The target is a DUF4388 domain-containing protein from Thermus, possibly just one domain of it: MALFGSLDALPLEELLQLLAHKEGALEIWNLKDIPATTIYLKPGYIRSVDQGGRPLEALSAKATLQALLRARRGSFEFLPGAKPKHKVRLN

The starting binder is a 114-residue nanobody: QVQLVESGGGLVQVGGSLRLSCVVSGSIFNLLGVGWYRQAPGKRREMVADIDLVGDTDYAGSVKGRFTISRDNAKKTSYLQMNNVKPEDTGVYYCRLGSNGKYWGQGTQVTVSS

Backbone model:
Amino acid sequence: MALFGSLDALPLEELLQLLAHKEGALEIWNLKDIPATTIYLKPGYIRSVDQGGRPLEALSAKATLQALLRARRGSFEFLPGAKPKHKVRLN
Amino acid sequence: QVQLVESGGGLVQVGGSLRLSCVVSGSIFNLLGVGWYRQAPGKRREMVADIDLVGDTDYAGSVKGRFTISRDNAKKTSYLQMNNVKPEDTGVYYCRLGSNGKYWGQGTQVTVSS
């Protein structure tokens, strides 16, 4: 079952709390100064942060997460079970 | 089920140092920010420090420069290093996981004596 909504109603930290035990892709778009971003989740951690279909390096991923944590505008959708097409991991 | 356990409280002399720990059961720790709060008798609970999931910190003005928050995701633990403590730092210190008020520890007493 897909979950979708707006960051002004449900900020990223609360989304991560709801999705903490899930695997899948959290897609986020309609952001002001941040490109559309996909957060690939495993239970208990973030596997990768992708933009334009490509994984961000660790420093860029952290900066993007910082900006997303402060974002109060944007749309999101969670795609259960979705996996990146690459094997890069942040940790 | 998530549980938070604070430790490291006790008696400390004015000007001294103390390190508090908050151990969290469960991997959800890695996805959420951690906050430290304190409550003196007869006062409301106030924010002391927080650290988000990527390591960025924020501090109450009264402790900035004296306290340092950190986290160790492998150990699912947050630390509050308290240096140059003052009598006004006396209180019960609580850790909080996340932003919605669902996950709190039971608190650890810190008493600053002259």

The site includes two helical stretches of the target, around Glu13 to Gln17 and Lys62 to Arg70, along with loop residues such as Ala20 and Gly44 and a strand carrying Tyr45 and Ile46. Numbering is sequential along each chain and follows no antibody scheme. The structures and binding effects described here, however plausible, are computed and have not been measured. Each mutant is built on and compared with the best design so far, called the template.

Q: The binder's Val54, in CDR2, rests against the target's Leu65 and Gln66. Should V54F be avoided?

A: Yes, predicted binding drops. No reliable bound arrangement emerges, perhaps because the aromatic ring needs more room against the helix than valine does.

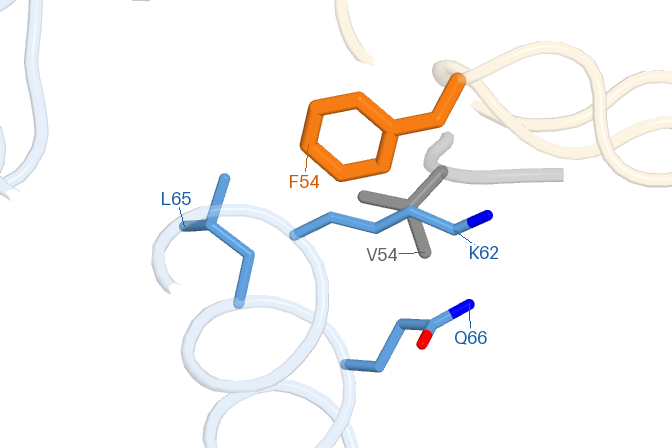
V54F, with the old side chain in gray, the new one in orange, and the target's Lys62, Leu65 and Gln66 in blue. Throughout, dashed lines are the polar contacts of just the one model drawn; the discussion ignores those that don't recur across predictions.

Q: Gly98, in CDR3, only grazes the target's Glu13 and Gln17. How would binding shift if the binder took on G98K?

A: It would likely weaken. Lysine could in principle pair with Glu13, but the mutant finds no convincing placement. There may be too little space for a long side chain.

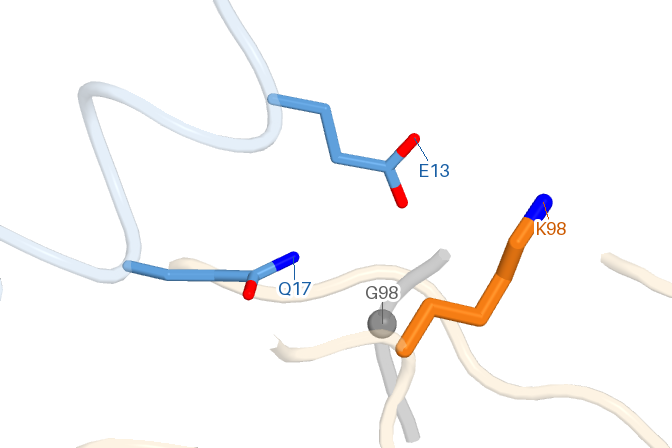
G98K beside the target's Glu13 and Gln17.

Q: Leu31, in CDR1, nestles among the target's Ala20, Gly44, Tyr45 and Ile46. How does the L31N mutant fare compared with the template?

A: It is predicted to fare far worse, with no dependable complex. Asparagine is shorter and polar, so it probably cannot replace leucine's hydrophobic packing.

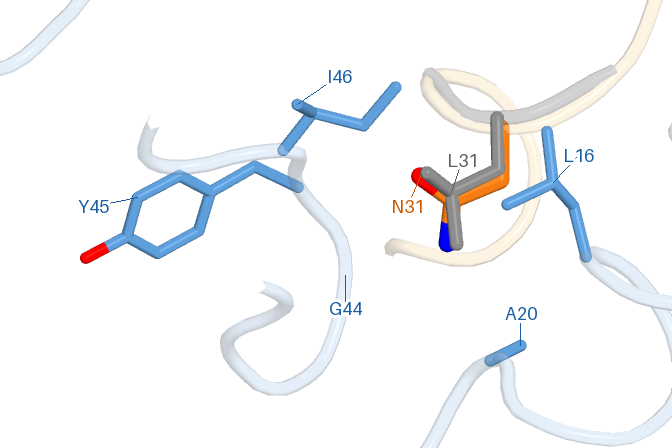
L31N laid onto the template's pose, with the target's Leu16, Ala20, Gly44, Tyr45 and Ile46.

Q: Tyr103, in CDR3, lies against the target's Gln17. Does Y103S make the nanobody bind better?

A: No, it is expected to bind worse, and its position on the target becomes uncertain. Serine keeps a hydroxyl but lacks the broad ring that presumably covers Gln17.

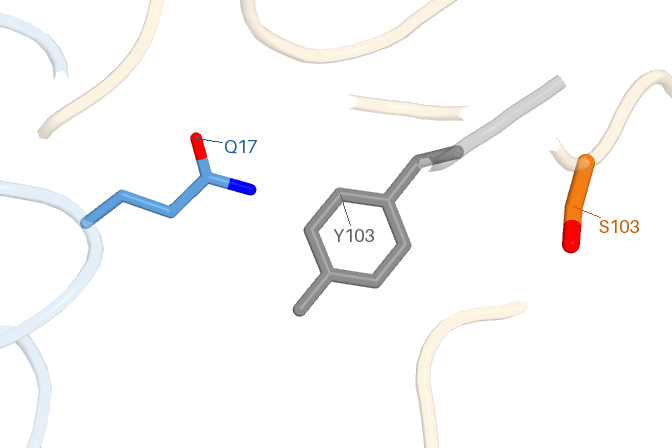
Y103S next to the target's Gln17.

Q: Asp52, in CDR2, sits against the target's Leu69. Is complex formation favoured or disfavoured by D52S?

A: Favoured, in the prediction, and this mutant becomes the template. Ser52 forms a hydrogen bond to the target's Gln66. That bond probably helps, as may removing a charge from beside a hydrophobic leucine.

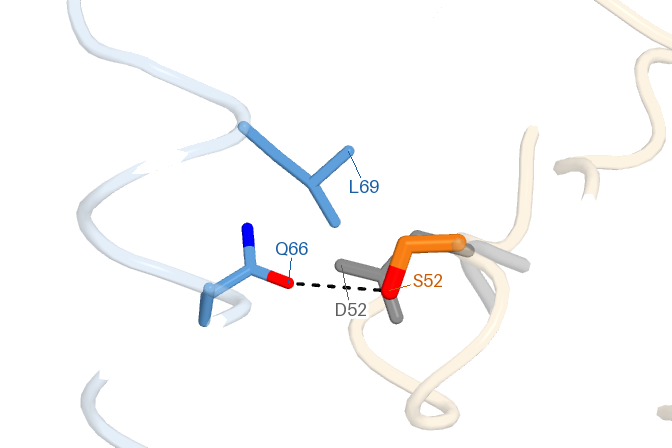
D52S with the target's Gln66 and Leu69.

Q: The binder's Ser52 now hydrogen-bonds to the target's Gln66. Should S52V be avoided?

A: Yes, predicted binding falls sharply, and no trustworthy pose is found. Valine might seem a good neighbour for the target's Leu69, but it has no hydroxyl for Gln66, and its branch may crowd the helix.

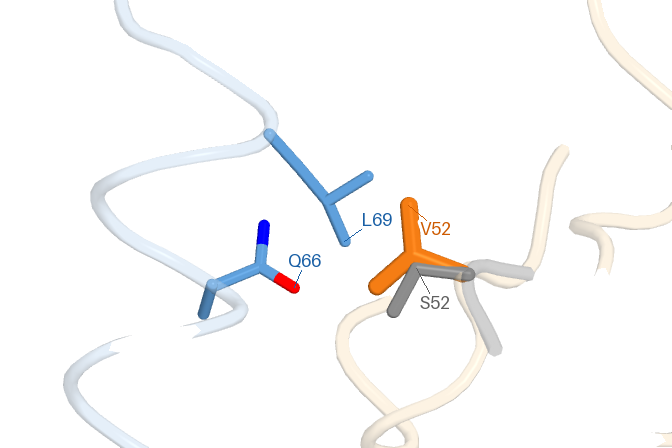
S52V laid onto the template's pose, near the target's Gln66 and Leu69.

Q: How would binding shift if the binder instead took on S52G, replacing that same partner of the target's Gln66?

A: It would likely weaken greatly. Gly52 makes no consistent contact with the target. Since both a larger and a smaller residue lose, serine's hydroxyl appears to matter beyond its modest size.

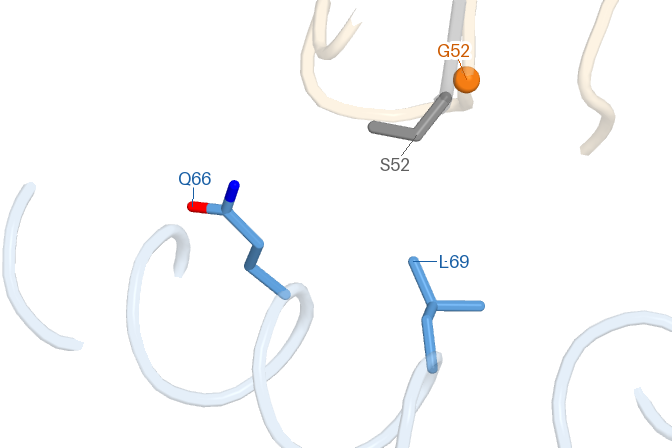
S52G with the target's Gln66 and Leu69.

Q: Asn100, in CDR3, hydrogen-bonds to the target's Gln17. How does the N100T mutant fare against the template?

A: About equally, by prediction, so the template keeps Asn100. Threonine preserves the bond and adds packing against the target's Glu14, but the extra contact brings no clear gain. Either small polar residue seems able to serve Gln17.

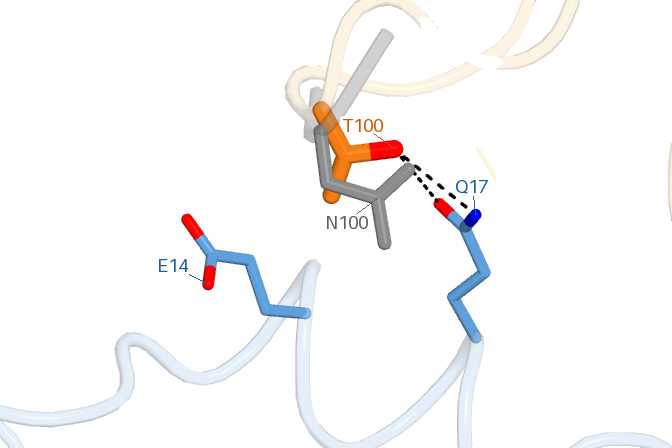
N100T beside the target's Glu14 and Gln17.

Q: The binder's Gly98 lies just within reach of the target's Glu13 and Gln17. Does G98L improve binding?

A: No, modelled binding is much worse, with no well-defined complex. A hydrophobic side chain loses here as a charged one does, which suggests a shortage of space or a loop shape that needs glycine.

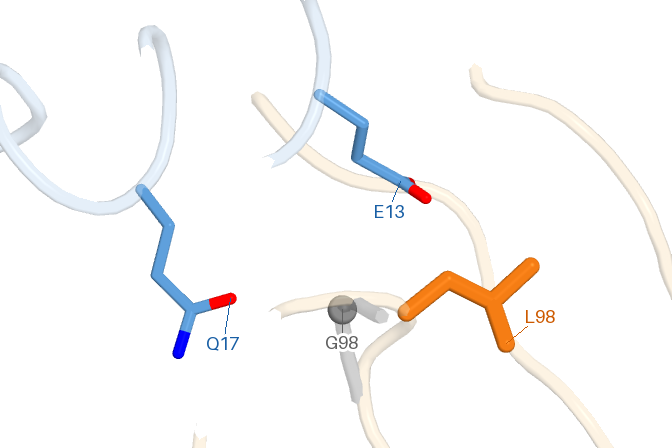
G98L laid onto the template's pose, with the target's Glu13 and Gln17.

Q: Ser27, in CDR1, only brushes the target's Gly44. Is complex formation favoured or disfavoured by S27M?

A: It is predicted to be favoured, and S27M joins D52S in the template. Met27 settles against the target's His21, Pro43 and Gly44. Its long, flexible, nonpolar side chain probably covers loop surface that serine cannot reach.

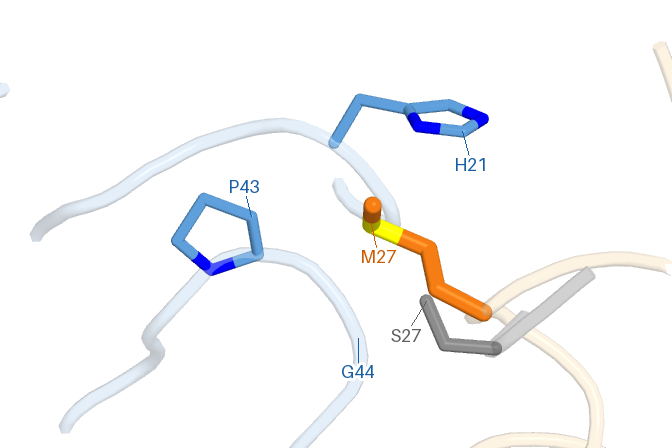
S27M with the target's His21, Pro43 and Gly44.

Q: Asp56, in CDR2, touches and hydrogen-bonds to the target's Gln66 and forms a salt bridge with its Arg70. The binder's Asn100 hydrogen-bonds to the target's Gln17. Should D56Y+N100T be avoided?

A: No, it boosts predicted binding, and both swaps enter the template. Tyr56 lies against Gln66, without the hydrogen bond or salt bridge, while Thr100 keeps the Gln17 bond and touches the target's Glu14. N100T alone is neutral on an earlier template, which hints that the tyrosine's broad ring contributes. However, D56Y is not tested alone, and the contacts do not fully explain the gain.

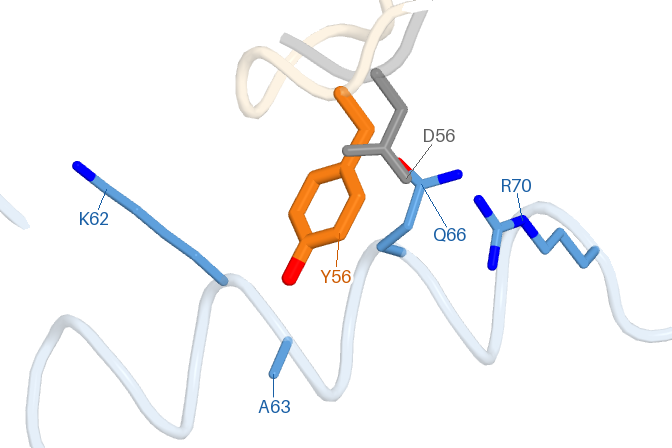
The D56Y swap, with the target's Lys62, Ala63, Gln66 and Arg70.

Q: The binder's Leu31 still sits among the target's Ala20, Gly44, Tyr45 and Ile46. How would binding shift with L31V?

A: It would likely weaken a great deal, and the mutant cannot be placed with confidence. Valine is hydrophobic but shorter and branched nearer the backbone, so leucine's reach and shape seem to matter too.

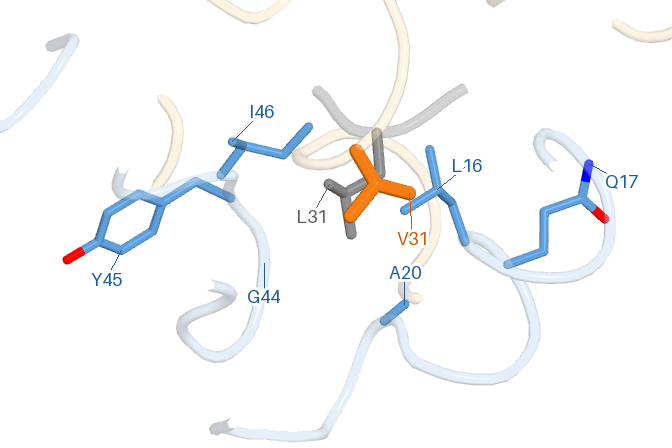
L31V among the target's Leu16, Gln17, Ala20, Gly44, Tyr45 and Ile46.

Q: L31Q replaces the same binder leucine, against the target's Ala20 and Gly44 to Ile46. How does this mutant fare?

A: Far worse than the template, in the prediction, with no credible bound arrangement. Glutamine has the length that valine lacks, but its amide is probably a poor match for this largely nonpolar patch.

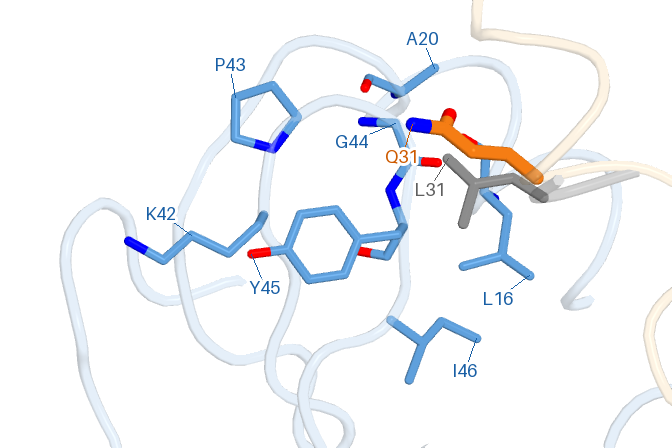
L31Q laid onto the template's pose, with the target's Leu16, Ala20 and Lys42 to Ile46.

Q: In the current template, the binder's Gly98 makes only glancing contact with the target's Glu13. Does G98D make it bind better?

A: No, it is expected to bind far worse, and no reliable pose emerges. Repulsion from Glu13 may contribute, but lysine and leucine also lose, so crowding or backbone strain is the likelier common cause.

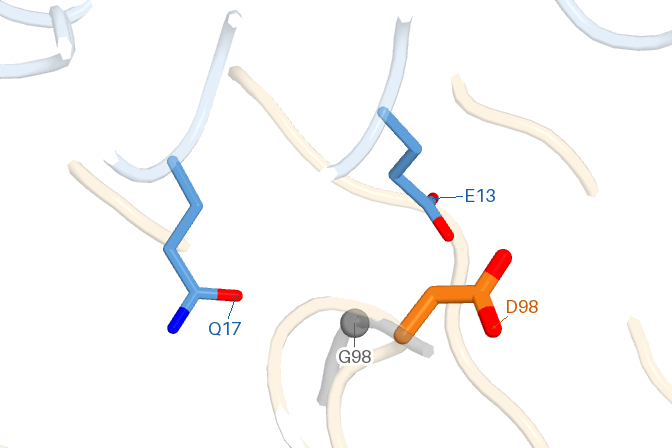
G98D laid onto the template's pose, near the target's Glu13 and Gln17.

Q: Gly33, in CDR1, hydrogen-bonds through its backbone to the target's Glu13, which the binder's Gly98 skims. Is complex formation favoured or disfavoured by G33H+G98Y?

A: Strongly disfavoured, as computed, leaving the binding geometry uncertain. The two rings may push Glu13 away from the binder's backbone. The loss fits the other swaps at position 98, but neither swap's share can be separated here.

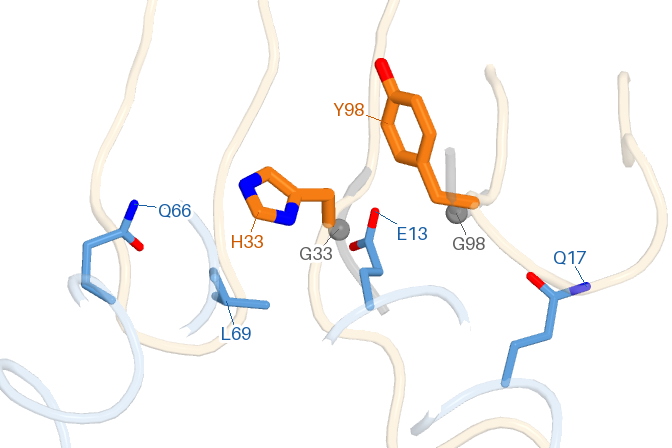
G33H+G98Y laid onto the template's pose, with the target's Glu13, Gln17, Gln66 and Leu69.

Q: With the binder's Leu31 tucked against the target's Ala20, Gly44, Tyr45 and Ile46, should L31Y be avoided?

A: Yes, predicted binding drops steeply. Tyr31 keeps those neighbours, reaches the target's Leu16, and hydrogen-bonds to the backbone of its Lys42 and Tyr45. The binder's Asn30 also gains a hydrogen bond to the target's Gly44 backbone, and the binder's Tyr103 trades packing on Gln17 for a hydrogen bond. Meanwhile, the binder's Met27 and Ile28 lose their packing against the target's Pro43 and Ala20, respectively. The larger ring probably shifts the interface, costing more in fit than the new bonds repay.

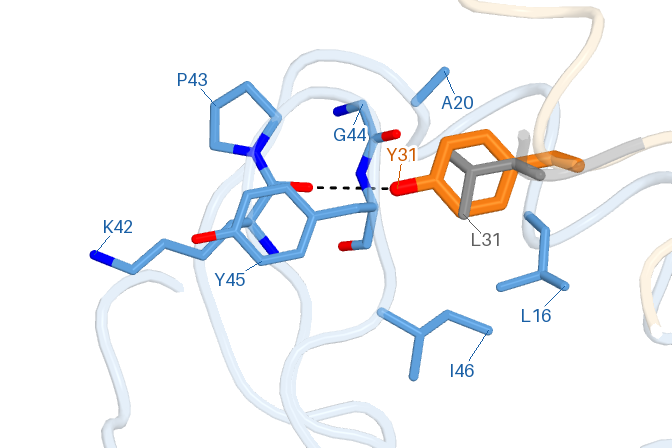
L31Y with the target's Leu16, Ala20 and Lys42 to Ile46.

Q: Leu32, in CDR1, leans on the target's Glu13 and Gln17, and the binder's Tyr103 also covers Gln17. Does L32F+Y103G improve binding?

A: No, modelled binding is far worse, with no convincing complex. Losing the tyrosine ring probably hurts, as in Y103S, and phenylalanine may crowd the helix, though the pair does not isolate either effect.

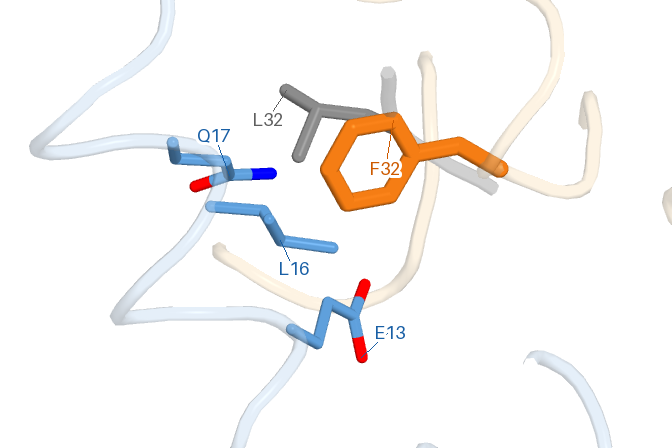
The L32F swap, with the target's Glu13, Leu16 and Gln17.

The best design carries S27M+D52S+D56Y+N100T. It has a confidently modelled interface and is predicted to bind far better than the starting nanobody.

Its sequence is: QVQLVESGGGLVQVGGSLRLSCVVSGMIFNLLGVGWYRQAPGKRREMVADISLVGYTDYAGSVKGRFTISRDNAKKTSYLQMNNVKPEDTGVYYCRLGSTGKYWGQGTQVTVSS

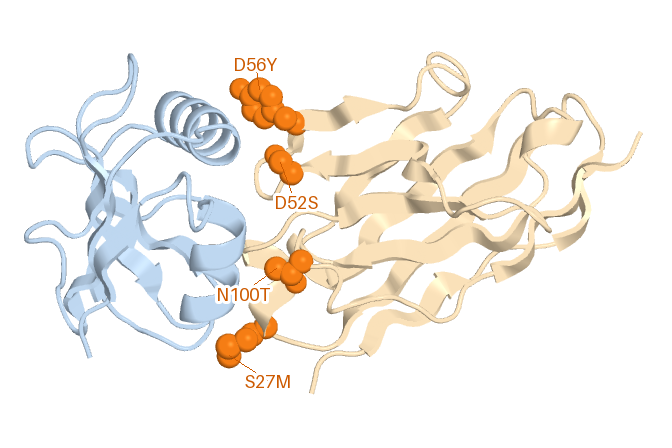
The final complex, with the target in pale blue, the binder in pale orange, and the side chains changed from the start as orange spheres.

Against this target, the predictions favour a closely fitted hydrophobic CDR1. The binder's Leu31 appears to anchor it against the target's Ala20 and Gly44 to Ile46, and the shorter, polar and aromatic replacements tried all lose heavily. Beside it, Ile28 touches the target's Ala20, and a long nonpolar Met27 extends the interface to the target's His21 and Pro43.

Along the target's Glu13 to Gln17, the favoured binder combines packing from Leu32 and Tyr103 with hydrogen bonds from Gly33 and Ser99 to Glu13, and from asparagine or threonine at position 100 to Gln17. Binder position 98 is best left as glycine, although it hardly contacts the target, and position 103 should keep its ring.

On the other helix, the predictions favour a small hydroxyl at binder position 52 to bond with the target's Gln66, with aliphatic Leu53 and Val54 supplying packing. Tyr56 is favoured in combination with Thr100. The changes to avoid are removing the hydroxyl at 52, enlarging 54 to phenylalanine, and giving up the fit of Leu31, even for additional hydrogen bonds.